Editing a minibinder against Cys-tRNA(Pro)/Cys-tRNA(Cys) deacylase

The target is Cys-tRNA(Pro)/Cys-tRNA(Cys) deacylase: MAKSGKPTASTRATQALARAGIAFETLTYDYDPDAERIGLQAAEAIGEPPRRVLKTLMAEVDGRAVCVVVPSDHEVSMKRLAQAFGGKAAVMMRPTDAERITGYHVGGISPFGQKKRVPTAVEAAAMAEPYVLVNGGQRGLQAKLAPADLVRALGAVTAPLIA

The starting minibinder is: SERDRRIAEELIEAMEAFARVVAEHPDDEEKIRRALARLQRRIERALRATGDEVIRGIAENALLMLEFLEGNPKAQVKTVRGAIELLRSLLRQ

The two are predicted to dock like this:
């Protein structure tokens, strides 16, 4: 069952949002590592449309790390991802590399508060939503905020990224 | 703050100057390289001076993207225009 409005654990992500002065709300849900569709678990548990619940993925464009934020019900287009970063080829990062670079655990990777700074892109369609959810920096934790605040605080490139 | 507002405005000015050089001298690699170096120095100065975390995020992502896009001035201008819009939206709040 998703919960809203309760004090949340302090993570690097929630600390980054607070330091930025961004209005955000935290929601928690019971994370199941064995869920058949782990990527859609948050949207279902919270009861939000998957287009508003964004997943944070780490990738490489021409061998260099980037952060990609897209709706949880879509796959990243490797061609569009490469284009967004002016590169030729993109691949998804291996989970162990993603954890090392971000300092988060898979299933809890937030675009905020990552240990290593990398360029970030956000799917352009997300800007049409009244609010979005992104991971709050641990499994079962989501941060709800305005998409304009998300992009501004990350300084993110907005581009078509989904297949 | 008023100081952070000035930092954002100065960043916009520096970014516009870079975009102008690329637009006016698209085949002049040396001129573009010099303009890029000037912009990077201005961004680094802003990062040292600002206490505003949103300005810091915009400036840091822009700096990372400019380095990522070395040798691709068209893509660098596109990034810079995106950063300008983010800074302008912040100033309108």

Every structure and every effect on binding described here is a computed prediction, not a measurement.

1. If we change the binder's leucine 64 to methionine, do we lose affinity? No, predicted affinity is kept. Leu64, on the binder's third helix, rests against the target's Arg117, Val118 and Pro119, and methionine reaches the same residues. A flexible hydrophobic chain of similar size seems to serve equally well, so the starting design remains the current lead.

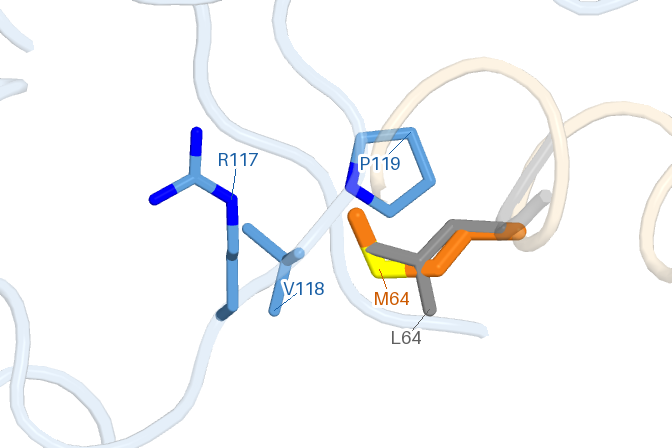
Leucine 64 to methionine beside target Arg117, Val118 and Pro119, with the old side chain gray, the new one orange and target residues blue. Here and below, any dashes link polar atoms that lie close in one sampled model; the text follows the consensus of the predictions, so the two can differ.

2. Does the glycine 57 to alanine design bind more tightly than the current lead? Yes, it is predicted to. Gly57, in the third helix, only grazes the target's Ala153, Leu154 and Gly155, whereas alanine settles against Leu154. The added methyl group probably fills a small gap, and it may also steady the helix. This design becomes the current lead.

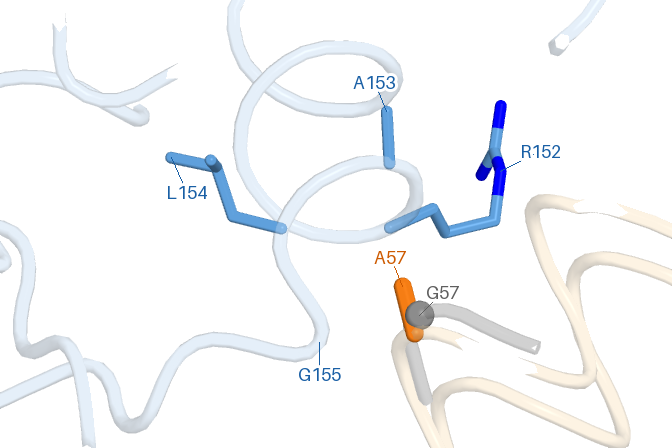
Glycine 57 to alanine, with target Arg152, Ala153, Leu154 and Gly155.

3. Does binding survive changing glutamate 60 to serine? Yes, modelled binding is intact. Glu60 lies against the target's Arg117 and forms a salt bridge with it, while serine stays in contact and makes a hydrogen bond instead. A negative charge apparently is not essential here. With nothing gained, Glu60 stays.

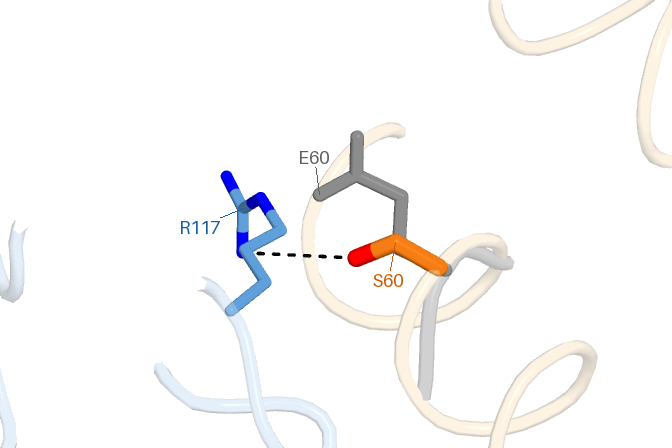
Glutamate 60 to serine, beside target Arg117.

4. Would glutamate 53 to arginine count as an affinity-maturing edit? No, it erodes predicted affinity. Both side chains lean on the target's Arg19 and Ala20, but arginine brings a positive charge close to Arg19, and repulsion is a likely cost. Elsewhere, the binder's Ala57 gains a backbone hydrogen bond to target Arg117, while Glu60 and Phe68 lose their packing against target Arg117 and Val61, respectively. We keep Glu53.

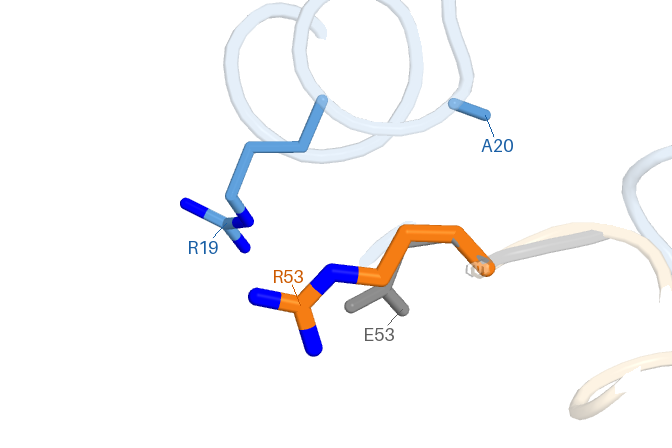
Glutamate 53 to arginine, with target Arg19 and Ala20.

5. If we change phenylalanine 68 to histidine, do we lose affinity? Yes, computed affinity falls. Phe68 covers a largely hydrophobic target patch of Val61, Arg64, Val66, Phe85 and Pro119, and its backbone hydrogen-bonds to Arg64. Histidine retains only the packing with Val61 and Arg64, although the binder's Glu67 picks up a backbone bond to Arg64. The smaller, more polar ring seems a poorer cover for this patch, and the edit is dropped.

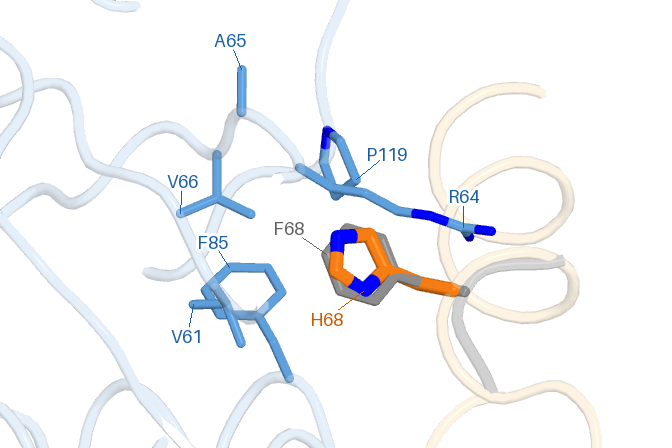
Phenylalanine 68 to histidine, among target Val61, Arg64, Val66, Phe85 and Pro119.

6. Does the valine 54 to isoleucine design bind more tightly than the current lead? No, about as tightly, by prediction. Either branched side chain sits against the target's Arg152, and the extra carbon finds no new partner. Val54 is retained.

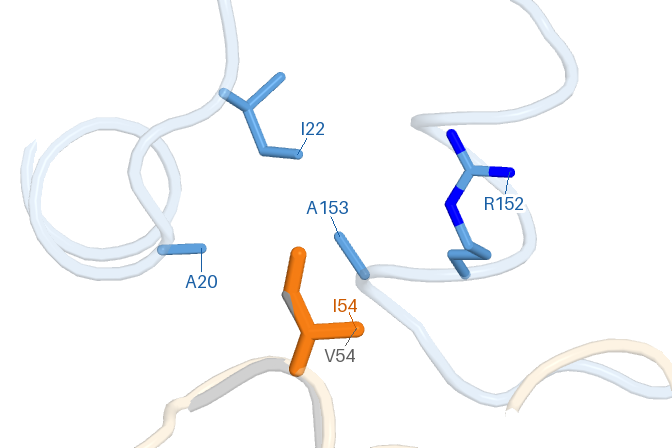
Valine 54 to isoleucine, with target Ala20, Ile22, Arg152 and Ala153.

7. Does binding come through asparagine 61 to aspartate intact? No, it is predicted to weaken greatly. Asn61 nestles against the target's Gly155 and hydrogen-bonds to the backbones of Thr120 and Gly155. With aspartate, the binder cannot be placed reliably, so there are no new contacts to read. Aspartate has nearly the same shape, but it is charged and lacks the amide's hydrogen-bond donor, which suggests that this site needs a precise polar match. Asn61 stays.

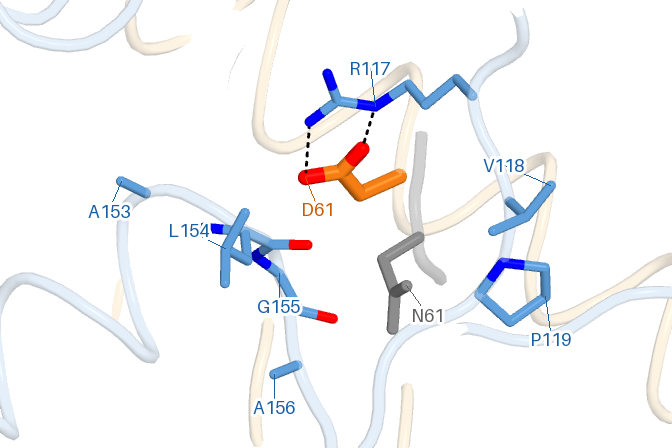
Asparagine 61 to aspartate, with target residues including Pro119, Leu154 and Gly155.

8. Would leucine 69 to phenylalanine mature affinity? No, predicted affinity drops sharply. Leu69 only brushes the target's Phe85 and Gly86. Phenylalanine presses against both, while the binder's Ile58 loses contact with target Gly155. The bulky ring may shift how the helix sits, though the contacts hardly explain so large a loss. The current lead keeps Leu69.

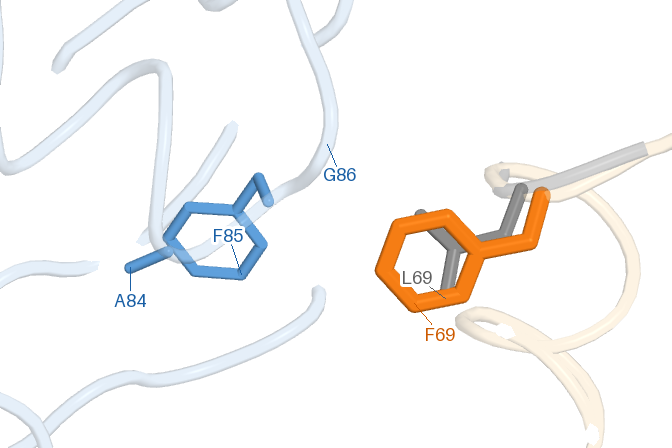
Leucine 69 to phenylalanine, near target Ala84, Phe85 and Gly86.

9. If we change serine 89 to asparagine, do we lose affinity? Yes, affinity is expected to fall. Ser89, on the binder's fourth helix, hydrogen-bonds to the target's Arg152, whereas asparagine makes no lasting contact with the target. Its longer side chain presumably puts the accepting oxygen out of position. We leave this edit behind.

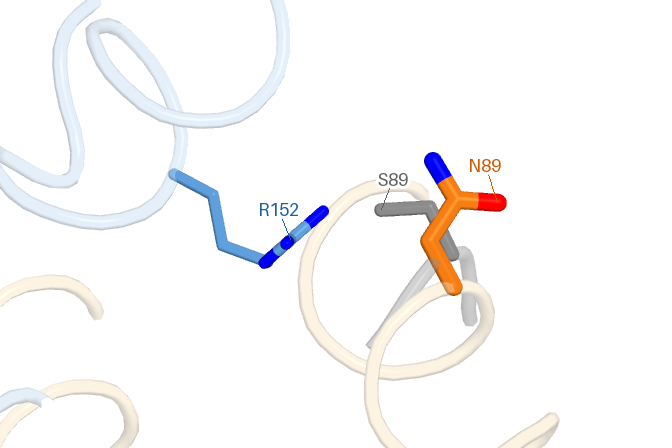
Serine 89 to asparagine, beside target Arg152.

10. Does the phenylalanine 68 to tryptophan design bind more tightly than the current lead? No, modelled binding is about equal. Tryptophan keeps the packing with target Arg64, Val66 and Pro119 but gives up Val61, Phe85 and the backbone bond to Arg64. Binder Ile58 also leaves target Gly155, Leu64 leaves target Val118, and Asn61 loses its bond to target Thr120. The contacts do not explain why this costs so little, though a large, mostly hydrophobic ring may compensate where histidine cannot. Phe68 remains.

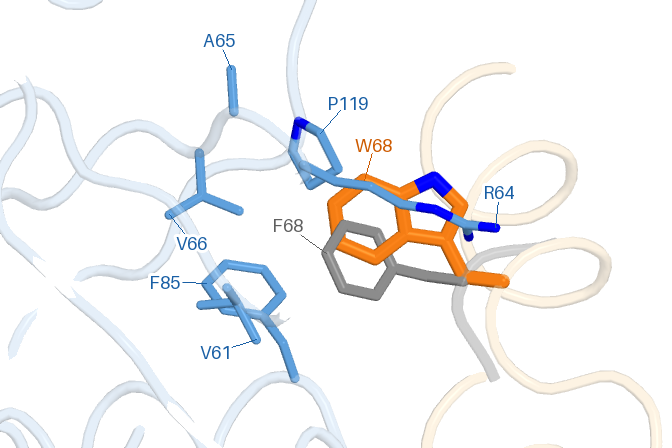
Phenylalanine 68 to tryptophan, among target Val61, Arg64, Val66, Phe85 and Pro119.

11. Does binding survive changing leucine 90 to alanine? Yes, it is predicted to stay intact. In the current lead, this fourth-helix leucine only skims the target's Arg152, as does alanine. Its hydrophobic bulk therefore seems to contribute little. The edit is not carried forward.

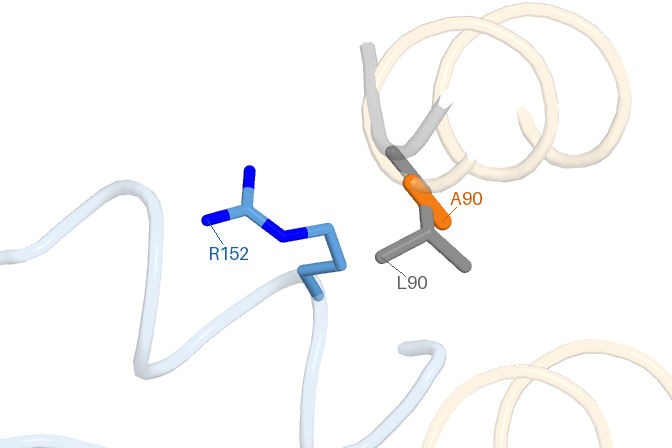
Leucine 90 to alanine, near target Arg152.

12. Would serine 89 to alanine be an affinity-maturing edit? No, it erodes computed affinity. Removing the hydroxyl reduces a hydrogen bond with the target's Arg152 to a glancing touch. Both a larger and a smaller replacement have now lost this bond and fared worse, which suggests that Arg152 needs a well-placed polar partner. Ser89 stays.

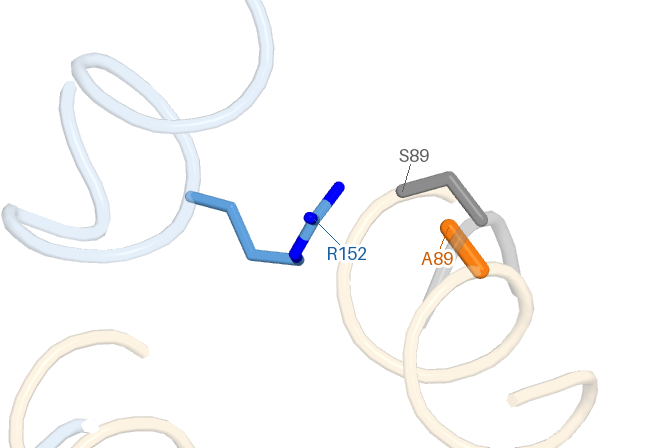
Serine 89 to alanine, beside target Arg152.

13. If we change isoleucine 58 to leucine, do we lose affinity? Yes, predicted affinity falls steeply. Ile58 fits against the target's Gly155, whereas the leucine design yields no trustworthy bound arrangement. The side chains are isomers, so shape is the likely issue: glycine leaves the target's backbone exposed, and moving a branch may spoil a close fit against it. We keep Ile58.

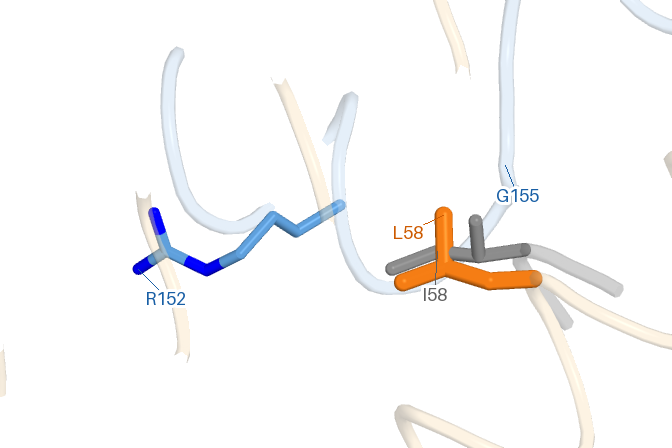
Isoleucine 58 to leucine, with target Arg152 and Gly155.

14. Does the glutamate 67 to arginine design bind more tightly than the current lead? No, it is expected to bind about as tightly. Either side chain has only marginal contact with the target's Arg64. This position probably lies too far toward the rim for a charge reversal to matter, and the current lead is unchanged.

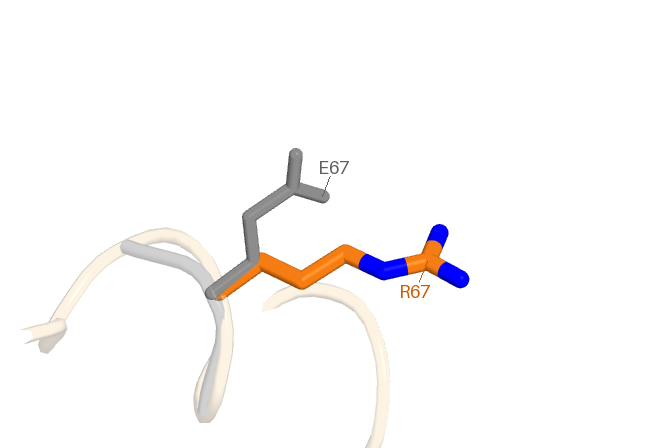
Glutamate 67 to arginine, with no target residue close enough to be drawn.

15. Does binding come through glutamate 60 to aspartate intact? Yes, predicted binding holds. Though shorter by a carbon, aspartate preserves both the packing and the salt bridge with the target's Arg117. Taken with serine, this suggests that the long, flexible arginine can accommodate different polar partners. Glu60 is retained.

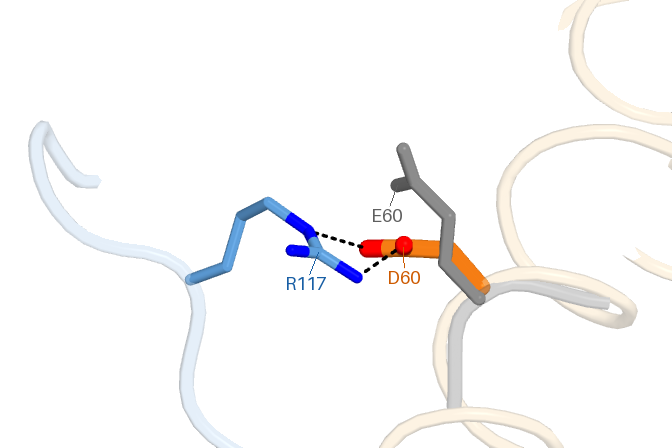
Glutamate 60 to aspartate, beside target Arg117.

16. Would asparagine 61 to arginine mature affinity? No, modelled affinity erodes severely. Asparagine bonds to the target backbone at Thr120 and Gly155, but with arginine no dependable complex emerges. A long, charged chain probably cannot reproduce that compact bridge. Neither charge has substituted for the neutral amide, so Asn61 stays.

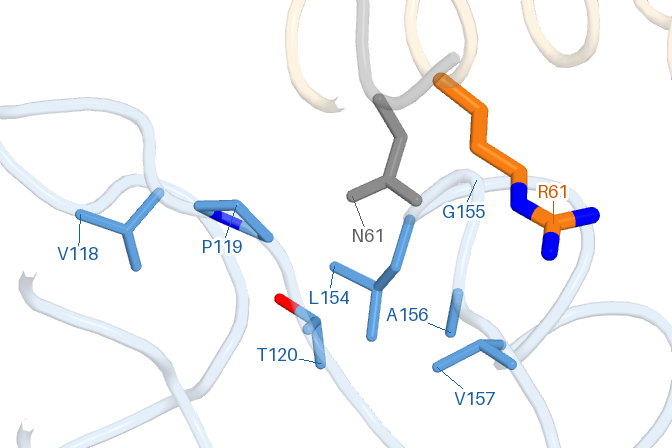
Asparagine 61 to arginine, with target residues including Pro119, Thr120, Gly155 and Val157.

17. If we change leucine 90 to glutamine, do we lose affinity? No, we are predicted to gain it. Where leucine hardly reaches the target's Arg152, glutamine hydrogen-bonds to it. The binder's terminal Gln93 also comes to lie against that arginine and bond with it, while Ser89 gives up its own bond. The new partners appear to more than repay that loss, and this design becomes the current lead.

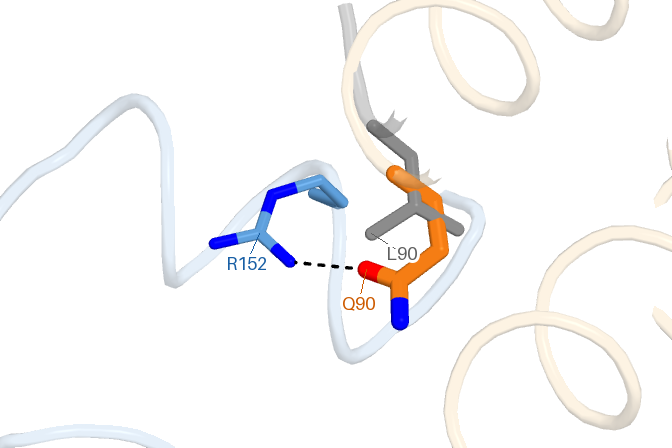
Leucine 90 to glutamine, beside target Arg152.

18. Does the glutamate 60 to proline design bind more tightly than the current lead? No, it is predicted to bind far less tightly. Proline still touches the target's Arg117 but forms no salt bridge, a loss that serine tolerates. The likelier cause is distortion of the third helix, since proline lacks a backbone hydrogen-bond donor. Consistent with that, binder Asn61 trades its bonds to target Thr120 and Gly155 for a bond to the Leu154 backbone and contact with Arg117, and binder Ile58 leaves Gly155. The edit is dropped.

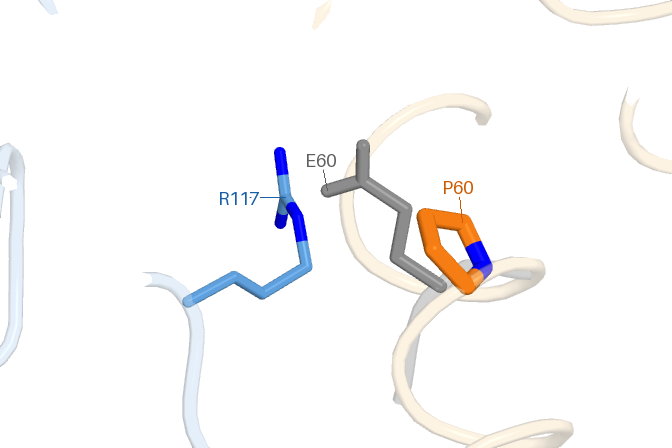
Glutamate 60 to proline, beside target Arg117.

The best design overall is design 17, which combines glycine 57 to alanine with leucine 90 to glutamine. It has a confidently modelled interface and is predicted to bind far better than the start.

Its sequence is: SERDRRIAEELIEAMEAFARVVAEHPDDEEKIRRALARLQRRIERALRATGDEVIRAIAENALLMLEFLEGNPKAQVKTVRGAIELLRSQLRQ

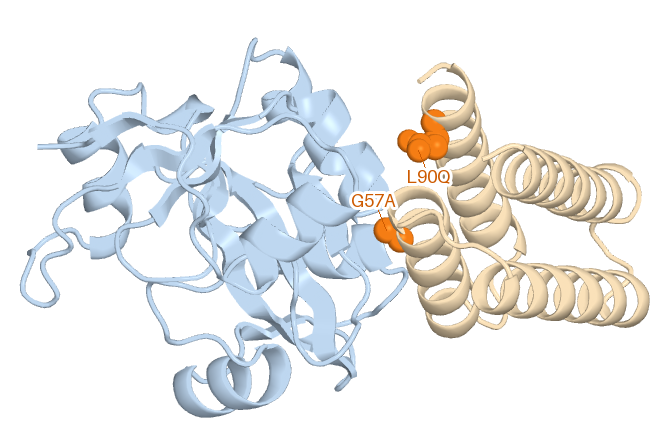
The whole final complex, with the target pale blue, the binder pale orange and the changed side chains, Ala57 and Gln90, as orange spheres.

So what does this target want from a binder? The predictions favor an undistorted third helix fitted closely around the target's Leu154 and Gly155, with a small alanine at binder position 57, isoleucine at 58 and the neutral amide of asparagine at 61. Farther along, they favor a large, hydrophobic aromatic ring at 68 and accept leucine or methionine at 64. The binder's Met65 and Leu86 also supply packing, though neither is tested.

Around the target's arginines, the predictions favor polar partners. Glutamate, aspartate or serine at binder position 60 suits target Arg117. Target Arg152 is best served by glutamine at 90, joined by Gln93, and without that pair the serine at 89 matters. Binder positions 54 and 67 tolerate the edits tried. The things to avoid, by these predictions, are proline at 60, a charged residue at 61, leucine at 58, phenylalanine at 69, histidine at 68 and a positive charge at 53, beside the target's Arg19.